# Variants of an antibody Fv against a Marinitoga DUF2344 protein

The target was a DUF2344 domain-containing protein from Marinitoga.

Target sequence (residues cited without a prefix): MKYLLRFKKFGKSAYISHNDTLEEIERMFRRAKMDLEYTKGYHSKPKLSISQAVPLGYINKTLFVVLNTKKTYNFLNFNNYVSEGFKLIEYKEVKDNYKLKIEYYLFKIYISENLFKKFNFVLLNDENIRNKFMNLDIDRNKKGIYVLKYKQKYNKIYNIWKVFSEVKEGFIFYPIVYDAVWGD

Starting Fv (heavy chain H:, light chain L:, each numbered sequentially): VH: QVQLVQSGAEVKKPGSSVKVSCKASGYSFTKSFFSWVRQAPGQGLEYLGIIVVIRDKANYNEKFKGRVTITADKSTSTAYMELSSLRSEDTAVYYCARDSVITNEYGDQTYVWGQGTMVTVSS VL: DVVMTQSPLSLPVTLGQPASISCRSSQSSLDPDIEPLFYWFQQRPGQSPRRLIYKTSNRASGVPDRFSGSGSGTDFTLKISRVEAEDVGVYYCMQDVFLTDTFGQGTKLEIK

Predicted complex (target, then binder):
């Protein structure tokens, strides 16, 4: 059986590496006692595919895993086995030849006015950085918080934390990968 | 086993600074978060701030912004909290707490507290 | 700013009887994808705190099964099914939102 799982990775878990994320997901499957298919060879591993990494400190709603199992599974109670800062938000059975083909990630960022001024200054003074924020949409909510939305190619993500690397006040802002655009 | 060992008790004069250390053993220091929490005598727990070691970035409780500095030294696996411009109301036990977000199969002890460091501020 | 309000602040209990502690968050979420995490801590007299409950209802390692956590939204509860002498101490709820921790005032559990 082959399944496409969609996880949300958030909280402190947004700061663990891609490799540690994969290990943590494997532990979740082990806790759920899933009967996984394994690769052949000396260092046999579960047959898994995982979506492209996002930068550390991003909330990731697009953590996709393609899972190969020996039998049918019911994922309705799977969230009883997830690690802190992870949540299974969608799942479906897929064809045996299914492969992850993400082309773009869609981003949403909540920032204060002071951080927005810094962001805007960087974009005004660096055309190469400005061009990385495709379909940039900027809104301001009633509480004075700026909401930025944009897309980037899955393999050309500009880490928004670089814009704020020298900011001395609170470093917490809320970058979110909220969706993915699939390729052909 | 993860253990956090804090520096010893200190007596300070108003207006001075104190720097408390928290040495971690066991699991990877870089993959950890270190929170600092204080408890004045007979009072509840009060959050000071946290360091995200892998980002080398701290976040602070607004109440203490400008007076507290939280740092980490990867080479010695030690987190630090420094509180400046001390006042008598800063008299408290200061705790560090370590959070490792990576869990094991058994729901391990990923949130561990140090033994506390008594800081007394008196004139 | 988030405020965590515990009730009751003082809880005298007869040995072997149940105990229940409530915690309410004043949390106003910026985005439904920004999920707060909820915890319960126990501090026995003269000791450092220890984590009892994480992720609202999960017992930390070594915590007896007489402790249980529940809740949703802004309302959370810690229950002890049968209070034992070793349960004397102060219990704190805590909310973590974006690496900002907020503790409740504490509930002092005492044996009658």
């Amino acid at each position: 059986m082959k399944y496409l799982l969609r996880f949300k990775k958030f909280g402190k878990s947004a700061y663990i590496s891609h490799n540690d994320t994969l290990e943590e997901i494997e532990r979740m499957f082990r806790r759920a006692k899933m009967d996984l298919e394994y690769t052949k060879g000396y260092h046999s591993k579960p047959k898994l595919s995982i979506s492209q990494a996002v930068p550390l400190g991003y909330i990731n709603k697009t953590l996709f895993v393609v899972l190969n199992t020996k039998k049918t599974y019911n994922f309705l109670n799977f969230n009883n086995y997830v690690s802190e800062g992870f949540k299974l938000i969608e799942y479906k059975e897929v064809k045996d030849n299914y492969k992850l083909k993400i082309e773009y990630y869609l981003f949403k960022i909540y920032i204060s006015e002071n951080l927005f001024k810094k962001f805007n200054f960087v974009l005004l003074n660096d055309e190469n950085i400005r061009n990385k924020f495709m379909n940039l949409d900027i809104d301001r909510n009633k509480k004075g918080i700026y909401v930025l939305k944009y897309k980037q190619k899955y393999n050309k993500i500009y880490n928004i934390w670089k814009v704020f690397s020298e900011v001395k006040e609170g470093f917490i802002f809320y970058p979110i990968v909220y969706d993915a655009v699939w390729g052909d | 086993q993860v253990q956090l060992v804090q520096s010893g008790a200190e007596v300070k004069k108003p207006g001075s600074s104190v720097k408390v250390s928290c040495k971690a053993s066991g699991y990877s220091f870089t993959k950890s978060f270190f929170s600092w929490v204080r408890q004045a005598p007979g009072q509840g727990l009060e959050y000071l701030g946290i360091i995200v070691v892998i980002r080398d970035k701290a976040n602070y409780n607004e109440k203490f912004k400008g007076r507290v500095t939280i740092t980490a030294d990867k080479s010695t696996s030690t987190a630090y909290m420094e509180l400046s411009s001390l006042r008598s109301e800063d008299t408290a036990v200061y705790y560090c707490a370590r959070d490792s977000v990576i869990t094991n199969e058994y729901g391990d002890q990923t949130y561990v507290w140090g033994q506390g460091t008594m800081v007394t501020v008196s004139s | 700013d988030v405020v965590m309000t515990q009730s009751p602040l003082s809880l005298p209990v007869t040995l072997g009887q149940p105990a229940s502690i409530s915690c309410r968050s004043s949390q106003s979420s910026l985005d439904p994808d920004i999920e707060p995490l909820f915890y319960w801590f126990q501090q026995r007299p003269g000791q450092s705190p220890r984590r009892l409950i994480y992720k609202t209802s999960n017992r930390a390692s070594g915590v007896p099964d007489r402790f249980s956590g529940s809740g949703s939204g802004t309302d959370f509860t810690l229950k002890i099914s049968r209070v034992e002498a070793e349960d004397v101490g102060v219990y704190y709820c805590m909310q973590d939102v974006f690496l900002t921790d907020t503790f409740g005032q504490g509930t002092k559990l005492e044996i009658k």

Every structure and effect described here was predicted, and none was measured.

## H:F33W

The mutation H:F33W, in CDR-H1, was predicted to diminish binding. H:F33 lay against target K12 and Y15, and tryptophan kept those partners without adding any. The contacts alone did not explain the decline, although the larger double ring may have fitted the space less well. The starting design remained the incumbent, the best design so far.

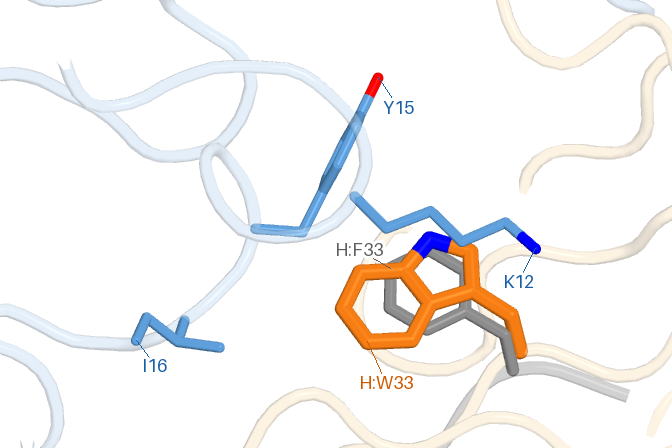
H:F33W beside target K12, Y15 and I16, with the old side chain in gray, the new one in orange and the target's residues in blue. Throughout, dashed lines are the polar contacts of just the one model drawn; a bond that most other predictions lack is treated as absent in the text.

## H:K31R

With H:K31R, also in CDR-H1, predicted affinity held level. Lysine and arginine each formed a salt bridge with target D20, suggesting that either positive group could serve. The incumbent kept its lysine.

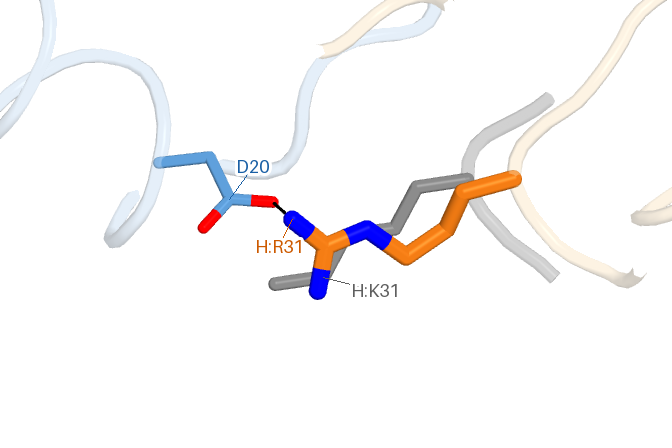
H:K31R with target D20.

## H:Q109R

Predicted affinity rose with H:Q109R in CDR-H3. The glutamine had made no consistent contact with the target, whereas arginine rested against target E84 and formed a salt bridge with it. Framework residue L:R51 lost its own bridge to E84, so the glutamate effectively changed partners. The benefit may have come from combining charge pairing with close packing. This variant became the incumbent.

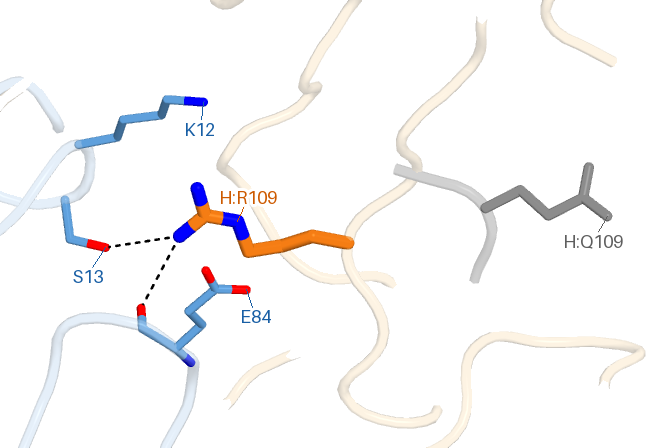
H:Q109R near target K12, S13 and E84, with the old binder superimposed on the new pose.

## H:R109Y

The modelled interface deteriorated when H:R109Y replaced the new arginine. Tyrosine lay against target S83 and E84 and hydrogen-bonded to the E84 backbone, but the salt bridge was gone. A neutral ring apparently could not make up for losing a positive charge beside this glutamate. H:R109 was retained.

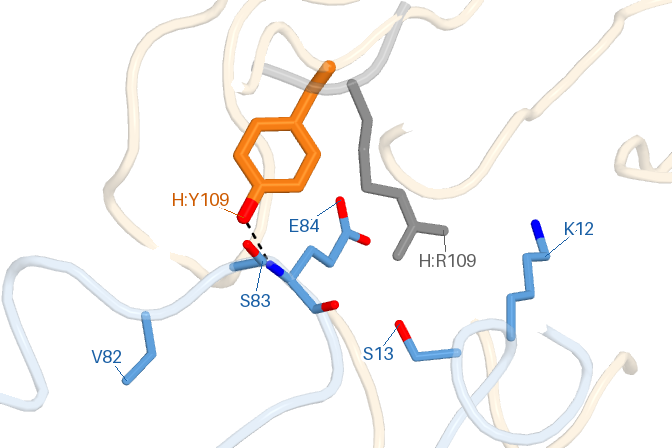
H:R109Y among target K12, S13, V82, S83 and E84.

## H:N104T

H:N104T, in CDR-H3, left predicted affinity essentially unchanged. Both asparagine and threonine only grazed target R27 and R31, so this exchange of small polar side chains probably had little to act on. Contacts shifted elsewhere to no net effect, and the incumbent stood.

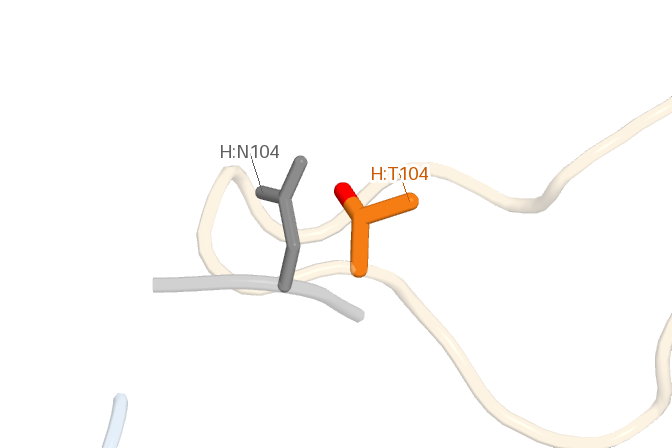
H:N104T, with no target residue close enough to be drawn.

## L:P32E

In CDR-L1, L:P32E was expected neither to enhance nor to reduce affinity. Proline made only glancing contact with target K8, and glutamate did the same without forming a salt bridge. Placing opposite charges in the same neighbourhood does not ensure that they pair. The mutation was not carried forward.

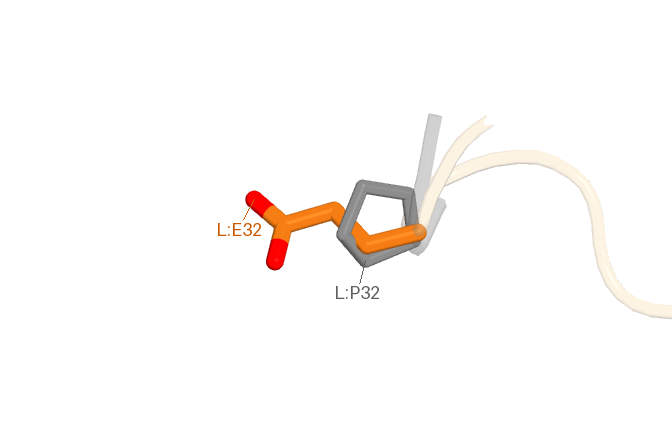
L:P32E, shown without target residues because none lay near enough.

## H:R55F

Predicted binding stayed much the same with H:R55F in CDR-H2. Arginine had leaned on target Y15 and W161, and phenylalanine kept these contacts while also reaching L56. This suggested that the position mainly supplied packing surface and did not need a charge. The incumbent was unchanged.

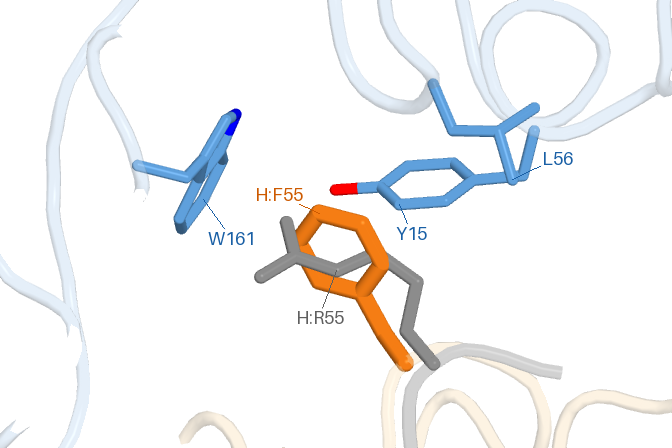
H:R55F with target Y15, L56 and W161.

## H:F33D

Predicted affinity fell sharply with H:F33D. Where phenylalanine had covered target K12 and Y15, the short aspartate scarcely reached K12 and lost Y15 altogether. H:V101 also came away from K12, among other shifts.

An acid might seem a natural partner for lysine, but no salt bridge formed. Lysine also has a long hydrocarbon stem, and the ring probably suited that stem and the neighbouring tyrosine far better than a carboxylate, which is costly to remove from water. H:F33 stayed.

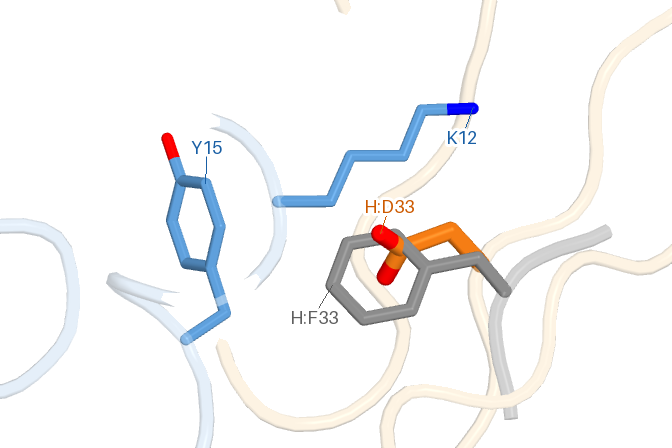
H:F33D beside target K12 and Y15.

## H:I54R and H:R55I

Together, the CDR-H2 mutations H:I54R and H:R55I were predicted to boost binding. In the incumbent's model, H:I54 only brushed target Y15, while the arginine replacing it formed a salt bridge with D20 and lay against L56. Next door, H:I55 preserved the former arginine's packing on Y15 but gave up W161. The bridge from L:R51 to target E84 also returned.

The swap plausibly moved the positive charge to where it could reach an acid, leaving a hydrophobic side chain against Y15. Neither mutation was tested alone, so the credit belonged to the pair, and both entered the incumbent.

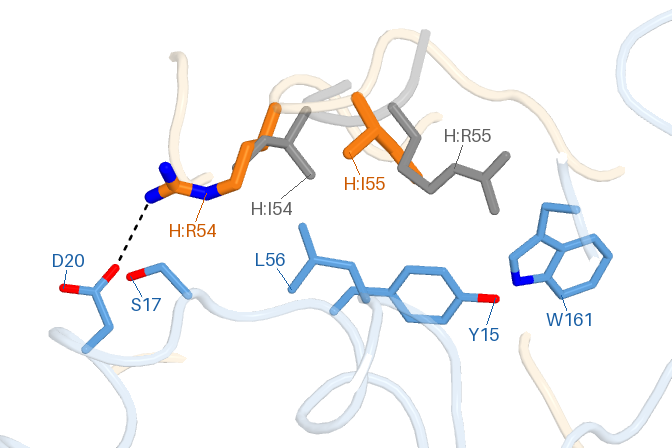
H:I54R and H:R55I with target Y15, S17, D20, L56 and W161.

## H:F33Y

H:F33Y made no appreciable difference to predicted affinity. Tyrosine preserved the ring's contacts with target K12 and Y15 and added a hydrogen bond to the K12 backbone. Meanwhile, H:T103 gained contact with target S83, but H:R109 and L:R51 lost interactions with E84. These changes may have cancelled out, and the incumbent kept phenylalanine.

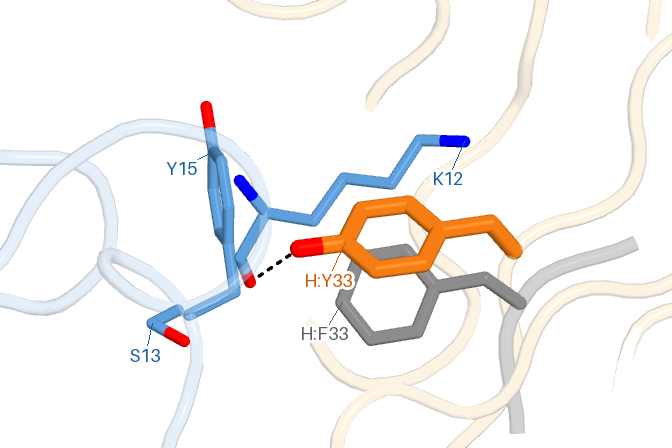
H:F33Y near target K12, S13 and Y15.

## H:F33H

The modelled interface fared about equally well with H:F33H. Histidine sat against target K12 and Y15, as phenylalanine had, and hydrogen-bonded to the K12 backbone. The salt bridge with K12 passed from H:D99 to L:D96.

Taken together, the variants at this position suggested a preference for a single aromatic ring, with tryptophan perhaps too bulky and aspartate unable to supply the packing. H:F33 was again retained.

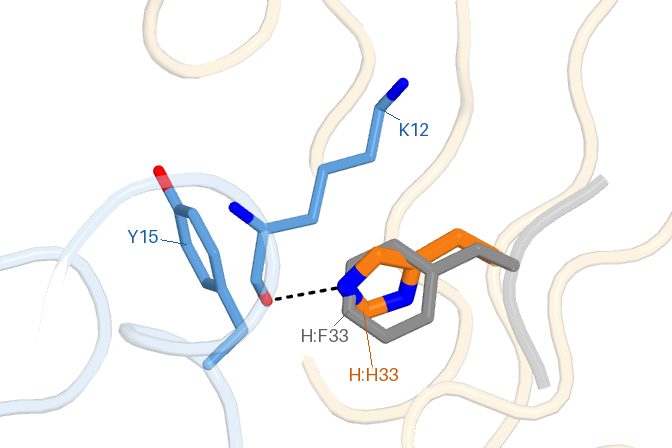
H:F33H with target K12 and Y15.

## H:R109L and L:Y39R

Combining H:R109L in CDR-H3 with L:Y39R in CDR-L1 left predicted affinity about where it was. H:R109 had held target E84 through packing, a salt bridge and a hydrogen bond to its backbone, whereas leucine hardly touched it. On the light chain, tyrosine's hydrogen bond and packing with E84 gave way to a salt bridge from L:R39, which also came close to the like charge of target K12.

E84 thus still had an arginine partner, which may have compensated for the one removed, although the separate effects were unknown. Neither mutation was kept.

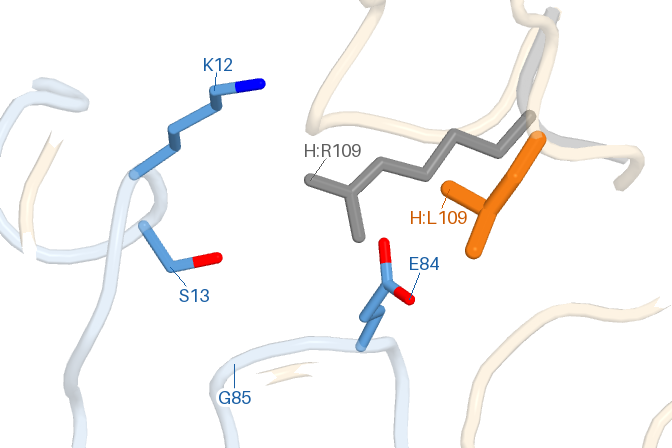
H:R109L among target K12, S13, E84 and G85.

## L:F98Q

The modelled interface improved with L:F98Q in CDR-L3. In the incumbent, phenylalanine lay along target F173, Y174 and P175. Glutamine kept Y174, settled against G11 and I59, and hydrogen-bonded to the G11 backbone.

Glycine has no side chain to shield its backbone, and a flexible amide may have been well suited to reaching it. This variant became the incumbent, carrying L:Q98 alongside H:R54, H:I55 and H:R109.

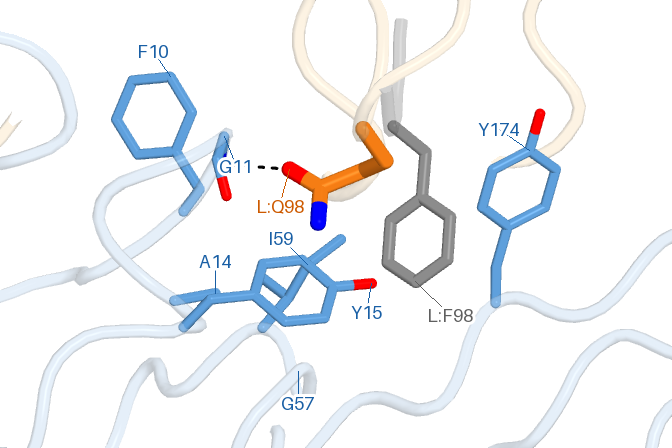
L:F98Q with target residues including F10, G11, I59 and Y174.

## L:L99N

The neighbouring mutation L:L99N was expected to reduce affinity. Leucine had fitted against target K12 and Y15, but asparagine only skimmed G11, K12 and Y15. Because the two side chains are similar in size, the likely cause was the exchange of hydrophobic surface for an amide that found no hydrogen-bond partner on the target. The incumbent kept L:L99.

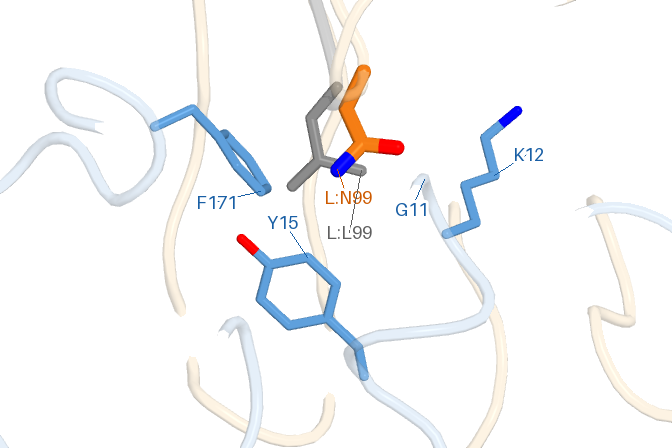
L:L99N near target G11, K12, Y15 and F171.

## H:V101H

Predicted affinity was steady under H:V101H in CDR-H3. Valine contacted target K12 and I16, while histidine kept only I16. Nearby changes were mixed: H:R109 gained a hydrogen bond to target S13, but H:D108 approached the like charge of E84. The position seemed to tolerate the larger residue without profiting from it, and valine stayed.

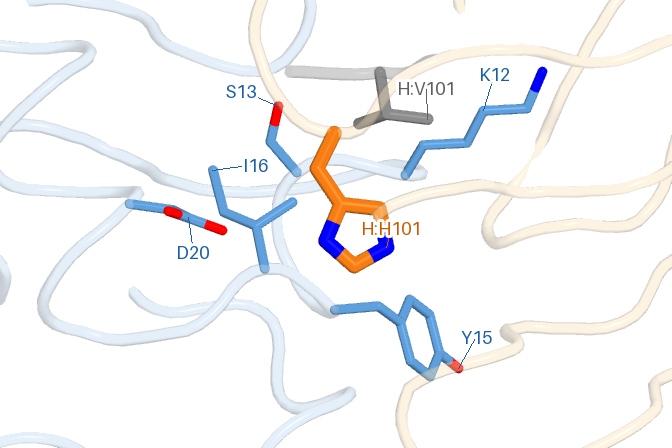
H:V101H among target K12, S13, Y15, I16 and D20.

## H:G107Y and L:Q98Y

The variant pairing H:G107Y in CDR-H3 with L:Q98Y in CDR-L3 was predicted to diminish binding. H:G107 had lightly touched target R31, and its replacement found no lasting contact. L:Y98 spread across target Y15, G57, I59, Y174 and P175, hydrogen-bonding to Y15 and the G57 backbone, but it lost glutamine's bond to G11.

That loss may have mattered, or replacing glycine may have strained CDR-H3. The contacts could not assign the decline to either mutation, and both were dropped.

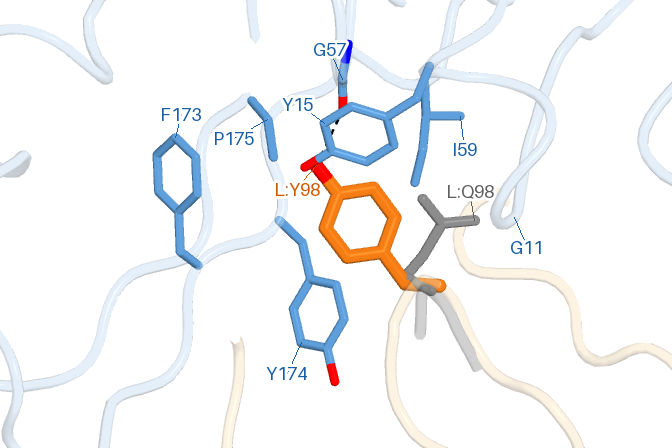
L:Q98Y with target residues including G11, Y15, G57, I59 and Y174.

## The final design

The best design carried H:I54R, H:R55I, H:Q109R and L:F98Q. Its predicted binding was far better than that of the start, and its interface was modelled with confidence.

Final sequence: VH: QVQLVQSGAEVKKPGSSVKVSCKASGYSFTKSFFSWVRQAPGQGLEYLGIIVVRIDKANYNEKFKGRVTITADKSTSTAYMELSSLRSEDTAVYYCARDSVITNEYGDRTYVWGQGTMVTVSS VL: DVVMTQSPLSLPVTLGQPASISCRSSQSSLDPDIEPLFYWFQQRPGQSPRRLIYKTSNRASGVPDRFSGSGSGTDFTLKISRVEAEDVGVYYCMQDVQLTDTFGQGTKLEIK

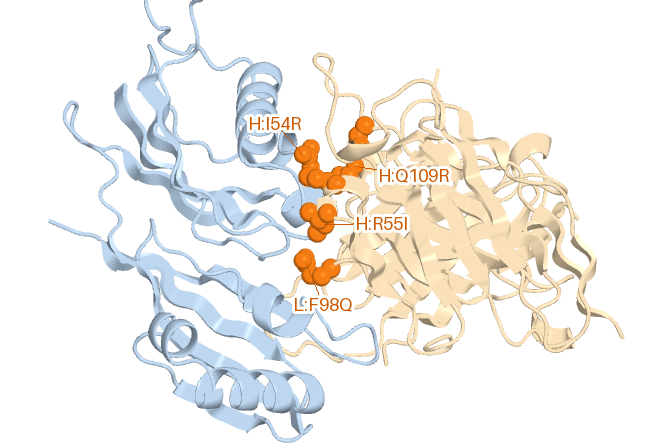
The whole final complex, with the target in pale blue, the binder in pale orange and the side chains that differ from the start as orange spheres.

## What this target wants from a binder

Around target K12 and Y15, the predictions favored close packing: a single aromatic ring at H:33 (phenylalanine, tyrosine or histidine) and hydrophobic leucine at L:99, with H:D99 pairing with the lysine's charge. At L:98 they favored glutamine, which reached the backbone of target G11.

At the target's acids, they favored positive side chains that could form salt bridges. Arginine at H:109 served E84, though leucine there combined with arginine at L:39 did about as well. Lysine or arginine at H:31 served D20. Nearby, H:R54 and H:I55 were favored as a pair, although in the final model the arginine rested on target S17 rather than bridging to D20.

Other contacts ran from H:I102 and H:T103 to target I16, D20 and E24, from the acidic L:D31, L:D33 and L:E35 to K8, K61, K87 and K108, and from L:L30 and L:I34 to Y110 and Y174. These binder positions were never varied, so their preferences remained untested.

The substitutions at the peripheral H:104 and L:32 brought no predicted gain. The predictions argued most strongly against aspartate at H:33, and also against tryptophan there, tyrosine at H:109, asparagine at L:99, and the combination of tyrosines at H:107 and L:98.